# An antibody Fv against a clostridial HS6-type ribosomal protein

The binder covered a surface of helices and a short strand on the HS6-type (S12/L30/L7a) ribosomal protein from Clostridia, where lysines and acidic side chains bordered a hydrophobic patch. All structures and effects on binding were computed by a predictive model, and none was measured.

Target sequence: MADRIYSFLGLATKAGKIVSGEESCERALKKSLVSLVIVAEDASHNTKKKFLDACKFRNVEFRIFGQKDILGKFTGKNIRSVVAILDKSFSKRLVELIDSSVNNGCGGEDIGKD

Starting design: VH: QVQLQESGPGLVKPSETLSLTCTVSGFSVKNNFLHWVRQAPGKGLEWLGVILGDLGTIYNTPFTSRLTISVDTSKNQFSLKLSSVTAADTAVYYCARVQSFGLQHWGQGTLVTVSS VL: EIVLTQSPDFQSVTPKEKVTITCRASQSVDDNLHWYQQKPDQSPKLLIKHASTLVSGIPSRFSGSGSGTDFTLTINSLEAEDAATYYCQQLNVFPSTFGQGTKLEIK

The predicted pose of the binder on its target:
Amino acid sequence: MADRIYSFLGLATKAGKIVSGEESCERALKKSLVSLVIVAEDASHNTKKKFLDACKFRNVEFRIFGQKDILGKFTGKNIRSVVAILDKSFSKRLVELIDSSVNNGCGGEDIGKD
Amino acid sequence: QVQLQESGPGLVKPSETLSLTCTVSGFSVKNNFLHWVRQAPGKGLEWLGVILGDLGTIYNTPFTSRLTISVDTSKNQFSLKLSSVTAADTAVYYCARVQSFGLQHWGQGTLVTVSS
Amino acid sequence: EIVLTQSPDFQSVTPKEKVTITCRASQSVDDNLHWYQQKPDQSPKLLIKHASTLVSGIPSRFSGSGSGTDFTLTINSLEAEDAATYYCQQLNVFPSTFGQGTKLEIK
Repeated sequence: MADRIYSFLGLATKAGKIVSGEESCERALKKSLVSLVIVAEDASHNTKKKFLDACKFRNVEFRIFGQKDILGKFTGKNIRSVVAILDKSFSKRLVELIDSSVNNGCGGEDIGKD
Repeated sequence: QVQLQESGPGLVKPSETLSLTCTVSGFSVKNNFLHWVRQAPGKGLEWLGVILGDLGTIYNTPFTSRLTISVDTSKNQFSLKLSSVTAADTAVYYCARVQSFGLQHWGQGTLVTVSS
Repeated sequence: EIVLTQSPDFQSVTPKEKVTITCRASQSVDDNLHWYQQKPDQSPKLLIKHASTLVSGIPSRFSGSGSGTDFTLTINSLEAEDAATYYCQQLNVFPSTFGQGTKLEIK
């Protein structure tokens, strides 16, 4: 399941429907361009809290999923704590995949989060 | 298989604190949005609040001064405390988990009666 | 706070008939509107998510439609087992809210 999620993130990146990195995601949120924010499980508590609060204020979907190195890799970067999805259809499919893959609560059961 | 189950005292005296625990299996409380919902006898569903791990809570407006929702990741549980209860707090209390966008998984519910 | 108003509050219906239940939101909830069925002494059961997506395992006689502020749950050939109370819920903004409920009884 996690492989499908990361592969889909890669497709969204190629389609130009993702921004990544804290500053870019904050700017996109302020412009009301974001449908979903994903924060890595190994992101700092402060990063998670900041983006959770920003998403609550703007009625944007929020999920904790994946690891910084893998999120970076599949979005064309080395390390990324945060990605923002700019398209509602991509966002809905990602939420369905993330939520259906949850065993032990962290973007599926597969990657070192426990 | 995802399961949730409420537990706690069925009878609470007025002015005391109602305390409930939701024990979950098939997922971790750490990174899931976990909700409490209640239903007074013969009445509709009332959303109480939500928690995401240790990152924060959101409470329904009437409950902001009386409600605490918390998690215990070591026991894979989350809990509800409602202070200063009255007869109006008599209800069946449910814990629930979002899957996709709706509350897909519900506990069986536990009735809490507030009575002298 | 977003208020959800369901209509009707109560309906007594004959088996095999089509039933329509509406939910009107006080402001737009996009399509983040979900429908639940609750039978006596049971937990609510999710029927429809995202206004129109039927949950796996729910009979195809149930359907949902709408977006924004006006939503409809339809039961196309009512069966006796469908006697229950139905709730809409929005999860678009916090605090989340439920409609007041619609009770269906079978004649």

Residues were numbered sequentially along each chain. Initially, the first two heavy-chain binding loops, CDR-H1 and CDR-H2, lay over the target's hydrophobic Leu52, Phe62 and Ile64. CDR-H3 reached the target's strand and the helix bearing Val95 and Asp99, while the light chain met target Asn59 and Lys92. Each round mutated the best design so far.

## The heavy-chain loops

Round 1 introduced heavy p.Gly56Glu at a CDR-H2 glycine that grazed target Lys49. The mutation was expected to reduce affinity sharply. No reliable binding pose emerged, so new contacts could not be assigned. The loop may have needed glycine's flexibility or small size.

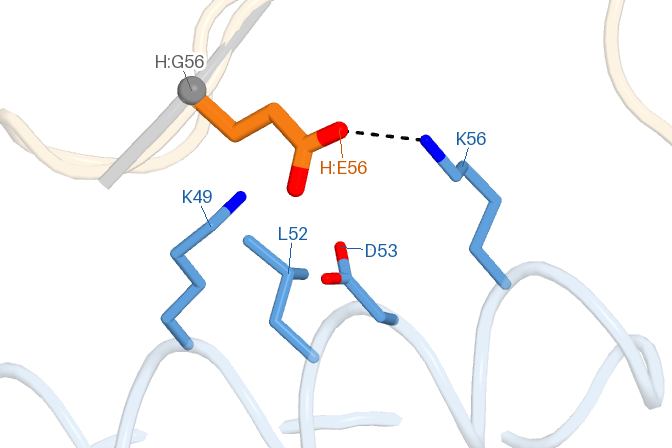
Heavy p.Gly56Glu, with the old residue in gray, the new one in orange, and target Lys49, Leu52, Asp53 and Lys56 in blue. Dashes in these pictures mark polar contacts in a single prediction; the discussion ignores those that don't recur across predictions.

Round 2 paired heavy p.Asn32Tyr with heavy p.Phe33Met in CDR-H1. The asparagine had no lasting contact, whereas the phenylalanine rested against target Leu52 and Phe62. Together they were expected to hurt badly, and the complex became uncertain. Flexible methionine may have replaced the flat ring poorly, though the tyrosine could also have been responsible.

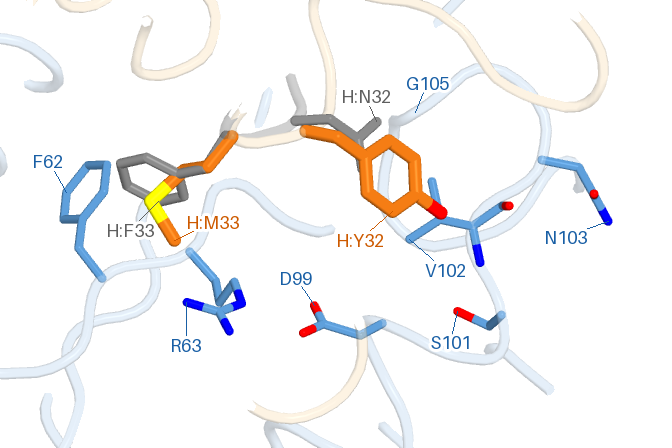
Heavy p.Asn32Tyr and p.Phe33Met, overlaid on the earlier pose near target Phe62, Arg63 and Asp99.

In round 3, heavy p.Phe33Gln replaced the same ring, and heavy p.Gln99His changed a CDR-H3 residue lying against target Asp99. A large reduction in affinity was expected, with no dependable pose. A polar amide plausibly suited the hydrophobic patch less well, but neither mutation was tested alone.

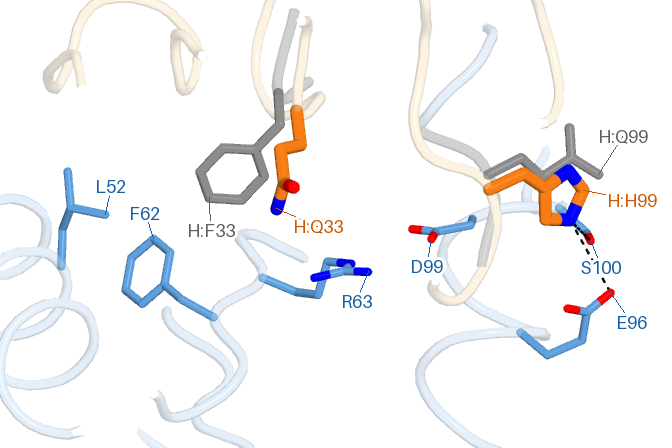
Heavy p.Phe33Gln and p.Gln99His with target Leu52, Phe62 and Asp99.

Round 4 tested heavy p.Ser100Lys. The serine formed backbone hydrogen bonds with target Arg63 and Asp99 and leaned on Glu96. Lysine was expected to hurt severely, and the Fv could not be placed reliably. Despite the acidic neighbours, a long side chain may not have fitted where the backbone approached so closely.

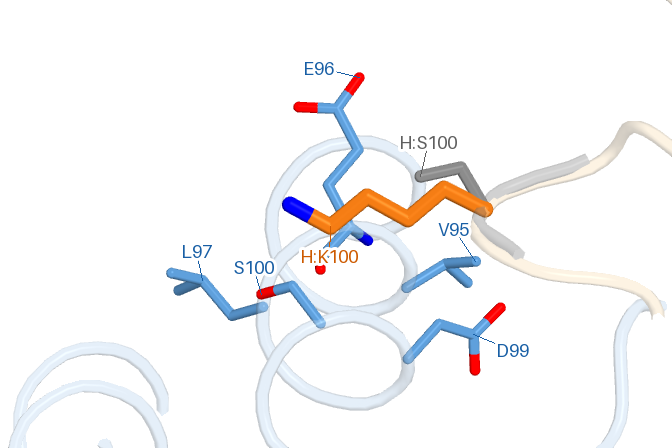
Heavy p.Ser100Lys, overlaid on the earlier pose beside target Val95, Glu96 and Asp99.

## The light chain and the rim

Round 5 made light p.Val55His, at a CDR-L2 position without steady target contact. Affinity was expected to fall steeply. No clear pose remained, and the contacts offered no explanation.

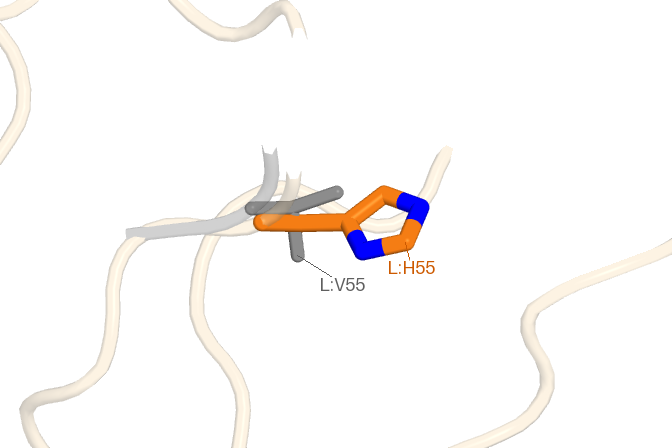
Light p.Val55His, overlaid on the earlier pose, with no target residue near enough to draw.

Round 6 combined heavy p.Ser28Asn, at a serine with no persistent contact, and light p.Asn32Tyr, at an asparagine that brushed target Glu61. The pair was expected to hurt greatly and left the pose unresolved. Tyrosine might have crowded the interface, although its effect was not isolated.

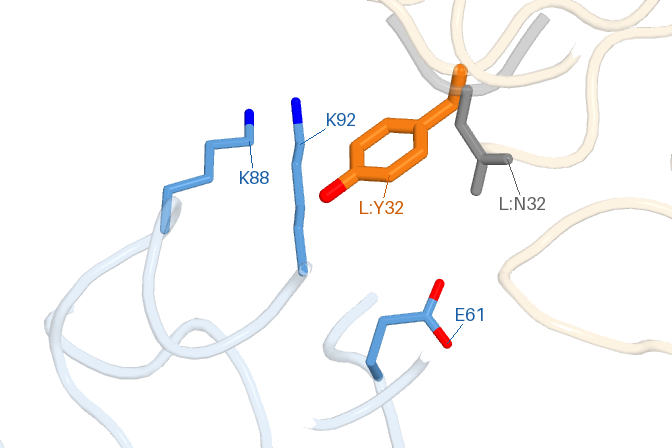
Light p.Asn32Tyr with target Glu61, Lys88 and Lys92.

Round 7 replaced two glycines through heavy p.Gly26Leu and p.Gly56Lys. The first skimmed target Val102, Asn103 and Asn104, and the second target Lys49. This was expected to reduce affinity substantially, and no trustworthy complex resulted. Both charges had now fared poorly at heavy position 56, suggesting a constraint on shape, though the leucine clouded that inference.

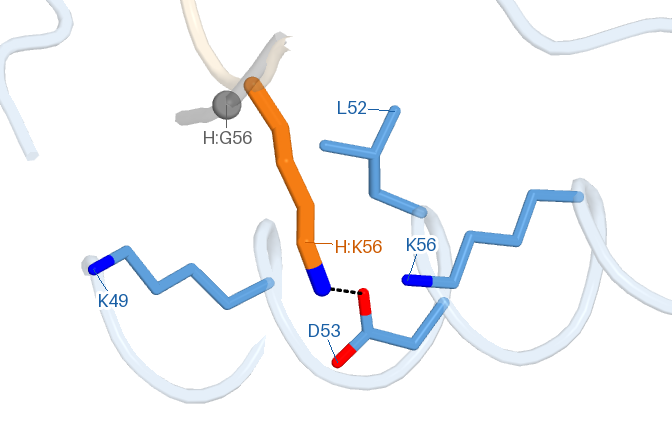
Heavy p.Gly56Lys with target Lys49, Asp53 and Lys56.

## CDR-H3 and its neighbouring loops

In round 8, heavy p.Phe101His altered a ring nestled against target Glu61, Lys92 and Val95. Histidine was expected to hurt considerably, with the binding mode left uncertain. Its smaller, more polar ring probably made a poorer partner for the valine and the hydrocarbon stems of the charged residues.

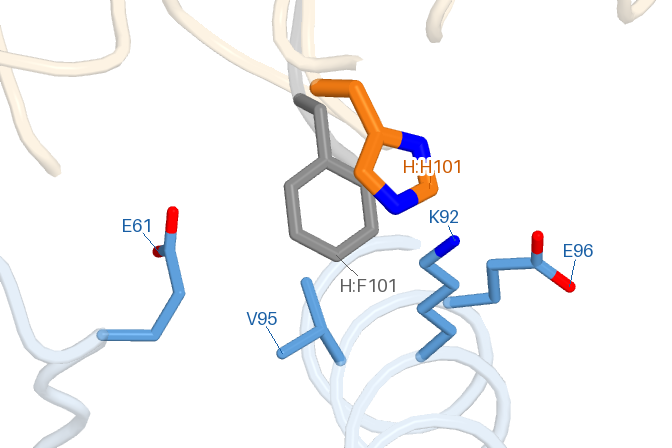
Heavy p.Phe101His, overlaid on the earlier pose among target Glu61, Lys92 and Val95.

Round 9 joined heavy p.Arg97Leu and p.Val98Ile. The arginine donated a hydrogen bond to the backbone of target Asp99, and the valine lightly touched target Arg63 and Asp99. Much lower affinity was expected, and no convincing pose appeared. Leucine's side chain could not supply that bond, but either mutation might have disturbed the loop's base.

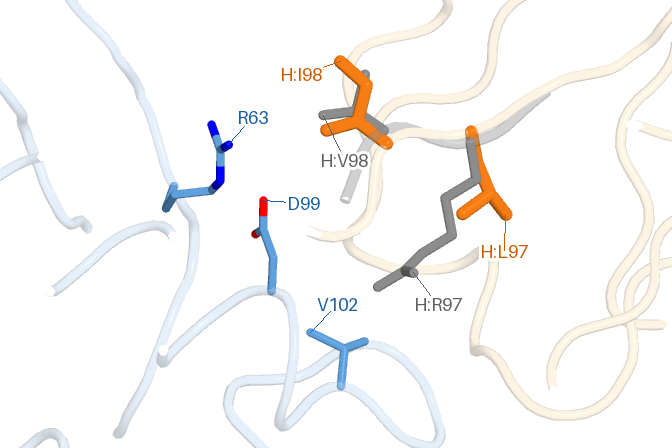
Heavy p.Arg97Leu and p.Val98Ile, overlaid on the earlier pose near target Arg63, Asp99 and Val102.

Round 10 applied heavy p.Phe33Gln and p.Phe101Gly, replacing one ring on target Leu52 and Phe62 and another on target Glu61, Lys92 and Val95. The combination was expected to hurt badly. The Fv had no settled placement, plausibly because so much nonpolar surface was gone.

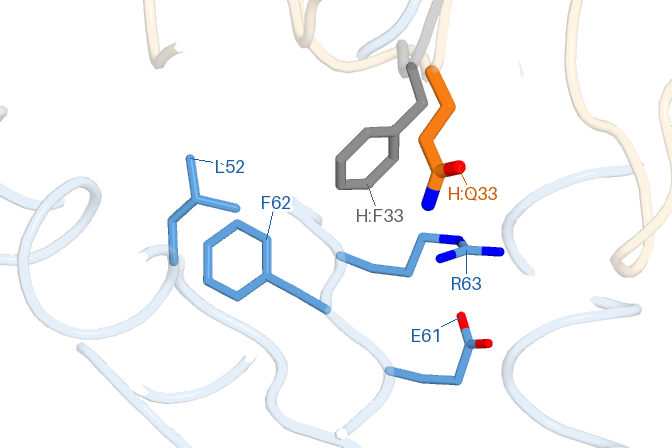
Heavy p.Phe33Gln, overlaid on the earlier pose beside target Leu52 and Phe62.

Round 11 tried heavy p.Leu55Glu. This CDR-H2 leucine lay against target His45, Lys48 and Leu52, with a backbone hydrogen bond to Lys49. Glutamate was expected to reduce affinity drastically and gave no reliable pose. Even with lysines nearby, the site seemed to prefer nonpolar packing to a negative charge.

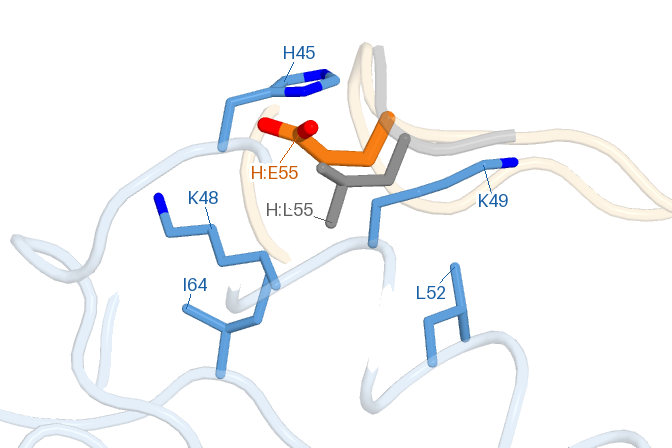
Heavy p.Leu55Glu, overlaid on the earlier pose among target His45, Lys48, Lys49 and Leu52.

Round 12 coupled heavy p.Gln99Phe with light p.Leu91Gly. The glutamine rested on target Asp99, while the CDR-L3 leucine had no steady target contact. These mutations were expected to enhance affinity greatly, and both were carried forward.

The new ring spread across target Asp99, Ser100 and Asn103, and the glycine still lacked steady contact. As the pose shifted, heavy Asp54 gained a backbone hydrogen bond to target His45, and light Asp30 a hydrogen bond to target Asn59. Heavy Arg97 switched its hydrogen bond from target Asp99 to Asn103, and heavy Ser100 lost its packing against target Glu96. Broader aromatic contact, room freed by the glycine, or both could have explained the gain.

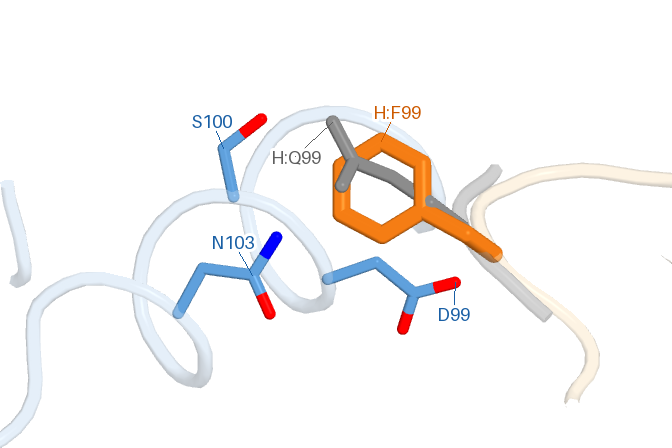
Heavy p.Gln99Phe with target Asp99, Ser100 and Asn103.

Round 13 added heavy p.Phe33Glu and p.Ser100Ala to that design. The ring still covered target Leu52 and Phe62, and the serine retained its backbone hydrogen bonds with target Arg63 and Asp99. The changes were expected to hurt severely, leaving no clear pose. Burying a charge on the hydrophobic patch was a likely cost, though alanine may have contributed.

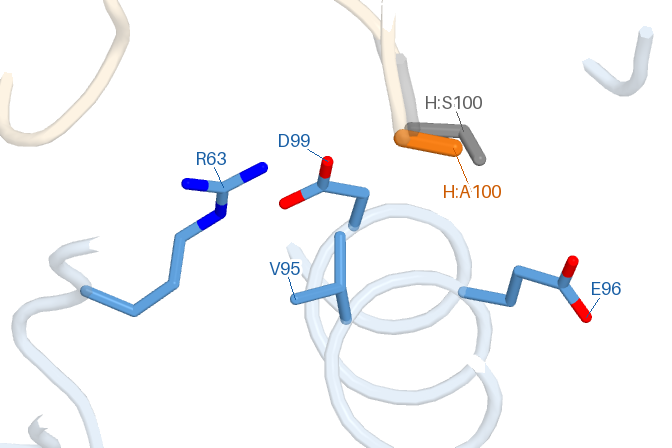
Heavy p.Ser100Ala with target Arg63, Glu96 and Asp99.

## The hydrophobic patch and its surroundings

Round 14 introduced heavy p.Leu52Phe, where the leucine contacted the target's Leu52 and Phe62. It was expected to enhance affinity and became part of the best design so far. Phenylalanine kept both contacts and reached target Ile64, which the leucine had touched in the starting pose. The larger side chain probably covered the patch more fully.

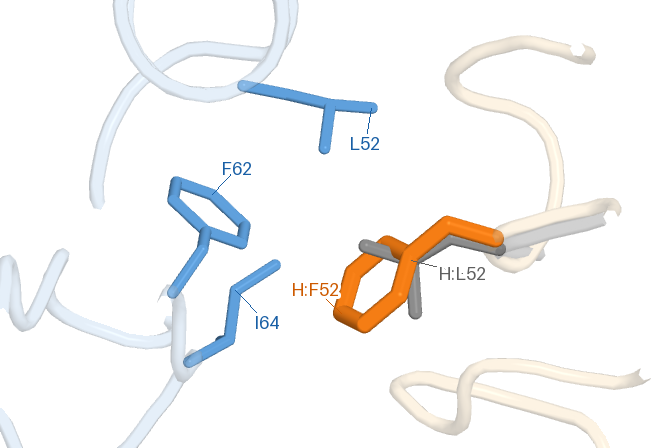
Heavy p.Leu52Phe with target Leu52, Phe62 and Ile64.

In round 15, heavy p.Ser28Tyr replaced a serine that now grazed target Gly107. Affinity was expected to stay about the same, so serine was retained. Tyrosine lay against target Gly105 and hydrogen-bonded to the backbone of Gly108. Contacts with this glycine-rich, presumably mobile tail may have been worth little.

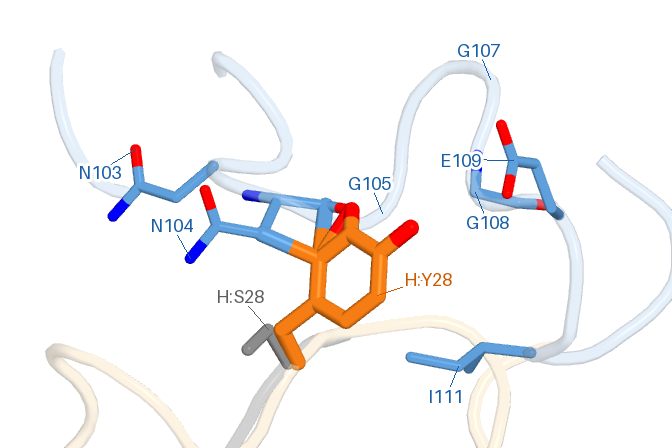
Heavy p.Ser28Tyr with target Gly105, Gly107 and Gly108.

Round 16 combined heavy p.Leu55Val and p.Ile58Phe. The leucine touched target His45, Lys48 and Leu52 and made a backbone hydrogen bond to Lys49, while the isoleucine met target Lys56. The pair was expected to help, and both were kept.

Valine sat against target Lys48, Lys49 and Leu52, and phenylalanine spanned target Leu52, Asp53 and Lys56. Target Lys56 also gained packing from heavy Phe33 and a hydrogen bond from light Asn92. The pair probably fitted this helix more closely, though the credit could not be divided.

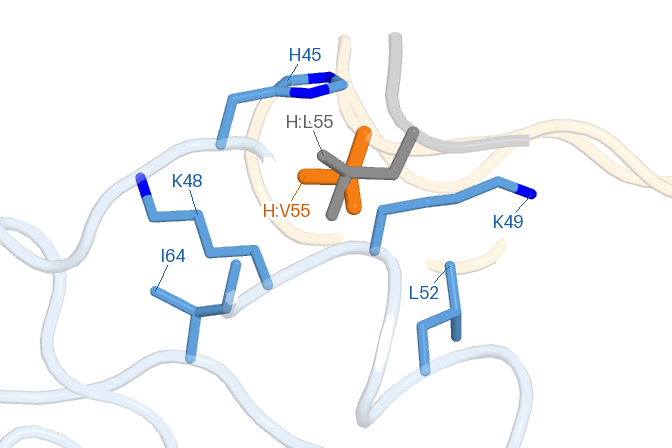
Heavy p.Leu55Val with target Lys48, Lys49 and Leu52.

Round 17 tested heavy p.Val98Glu at a CDR-H3 valine in glancing contact with target Arg63. It was expected to reduce affinity sharply, and the pose became uncertain. Any attraction to the arginine was perhaps outweighed by losing a nonpolar residue that supported the loop.

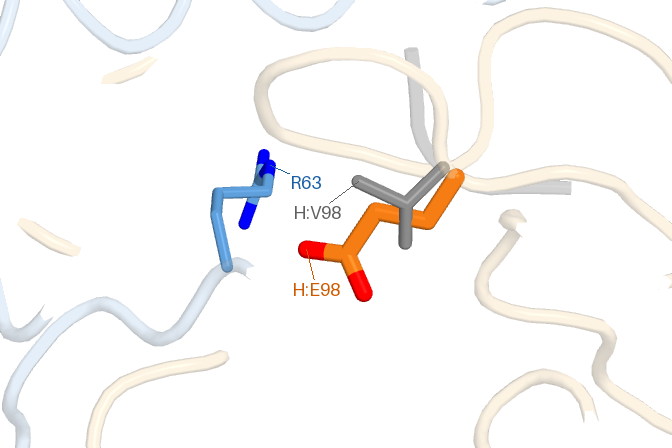
Heavy p.Val98Glu, overlaid on the earlier pose near target Arg63.

Round 18 paired heavy p.Phe27Val with heavy p.Val55Gln. The phenylalanine rested on target Asn103, and the valine on target Lys48, Lys49 and Leu52. Together they were expected to hurt greatly, and neither was kept. Heavy Val27 only brushed target Val102, while heavy Gln55 met target Lys48 and Ile64. In the shifted pose, heavy Phe33 lost target Lys56, heavy Phe58 lost target Asp53, and light Asn32 lost its hydrogen bond to target Asn59. Poorer nonpolar packing at either mutated site could have loosened the fit.

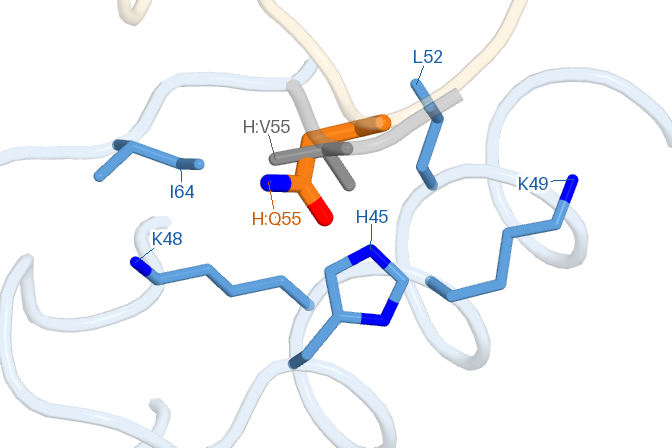
Heavy p.Val55Gln with target Lys48, Leu52 and Ile64.

## The whole interface

The best design overall came from round 16 and was expected to have far higher affinity than the start. It carried heavy p.Leu52Phe, p.Leu55Val, p.Ile58Phe and p.Gln99Phe, plus light p.Leu91Gly.

Final design: VH: QVQLQESGPGLVKPSETLSLTCTVSGFSVKNNFLHWVRQAPGKGLEWLGVIFGDVGTFYNTPFTSRLTISVDTSKNQFSLKLSSVTAADTAVYYCARVFSFGLQHWGQGTLVTVSS VL: EIVLTQSPDFQSVTPKEKVTITCRASQSVDDNLHWYQQKPDQSPKLLIKHASTLVSGIPSRFSGSGSGTDFTLTINSLEAEDAATYYCQQGNVFPSTFGQGTKLEIK

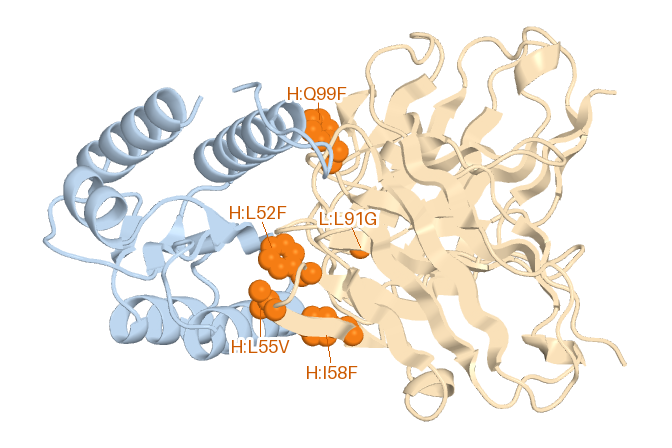
The final complex, with the target pale blue, the binder pale orange and the side chains that differ from the start as orange spheres.

The predictions favored aromatic cover over target Leu52, Lys56, Phe62 and Ile64, supplied by heavy Phe33, Phe52 and Phe58 alongside nonpolar heavy Val55. In CDR-H3, they favored Phe99 and Phe101 against the target helix, a small Ser100 making backbone hydrogen bonds, and Arg97 bonded to target Asn103. The light chain provided a mostly polar border: its Asp30 and Asp31 formed salt bridges with target Lys88 and Lys92, and its Asn32 and Asn92 hydrogen-bonded to target Asn59. Of the retained mutations, only heavy p.Leu52Phe was tested alone, so the others, including light p.Leu91Gly, were supported only in pairs.

The predictions disfavored glutamate at heavy positions 55, 56 and 98 and lysine at heavy 100, even with opposite charges nearby, as well as histidine at heavy 101 or light 55. Every variant lacking heavy Phe33 also fared poorly, though each carried a second mutation. Overall, they favored extending nonpolar contact on the target's folded surface while leaving the small residues at heavy 56 and 100 in place.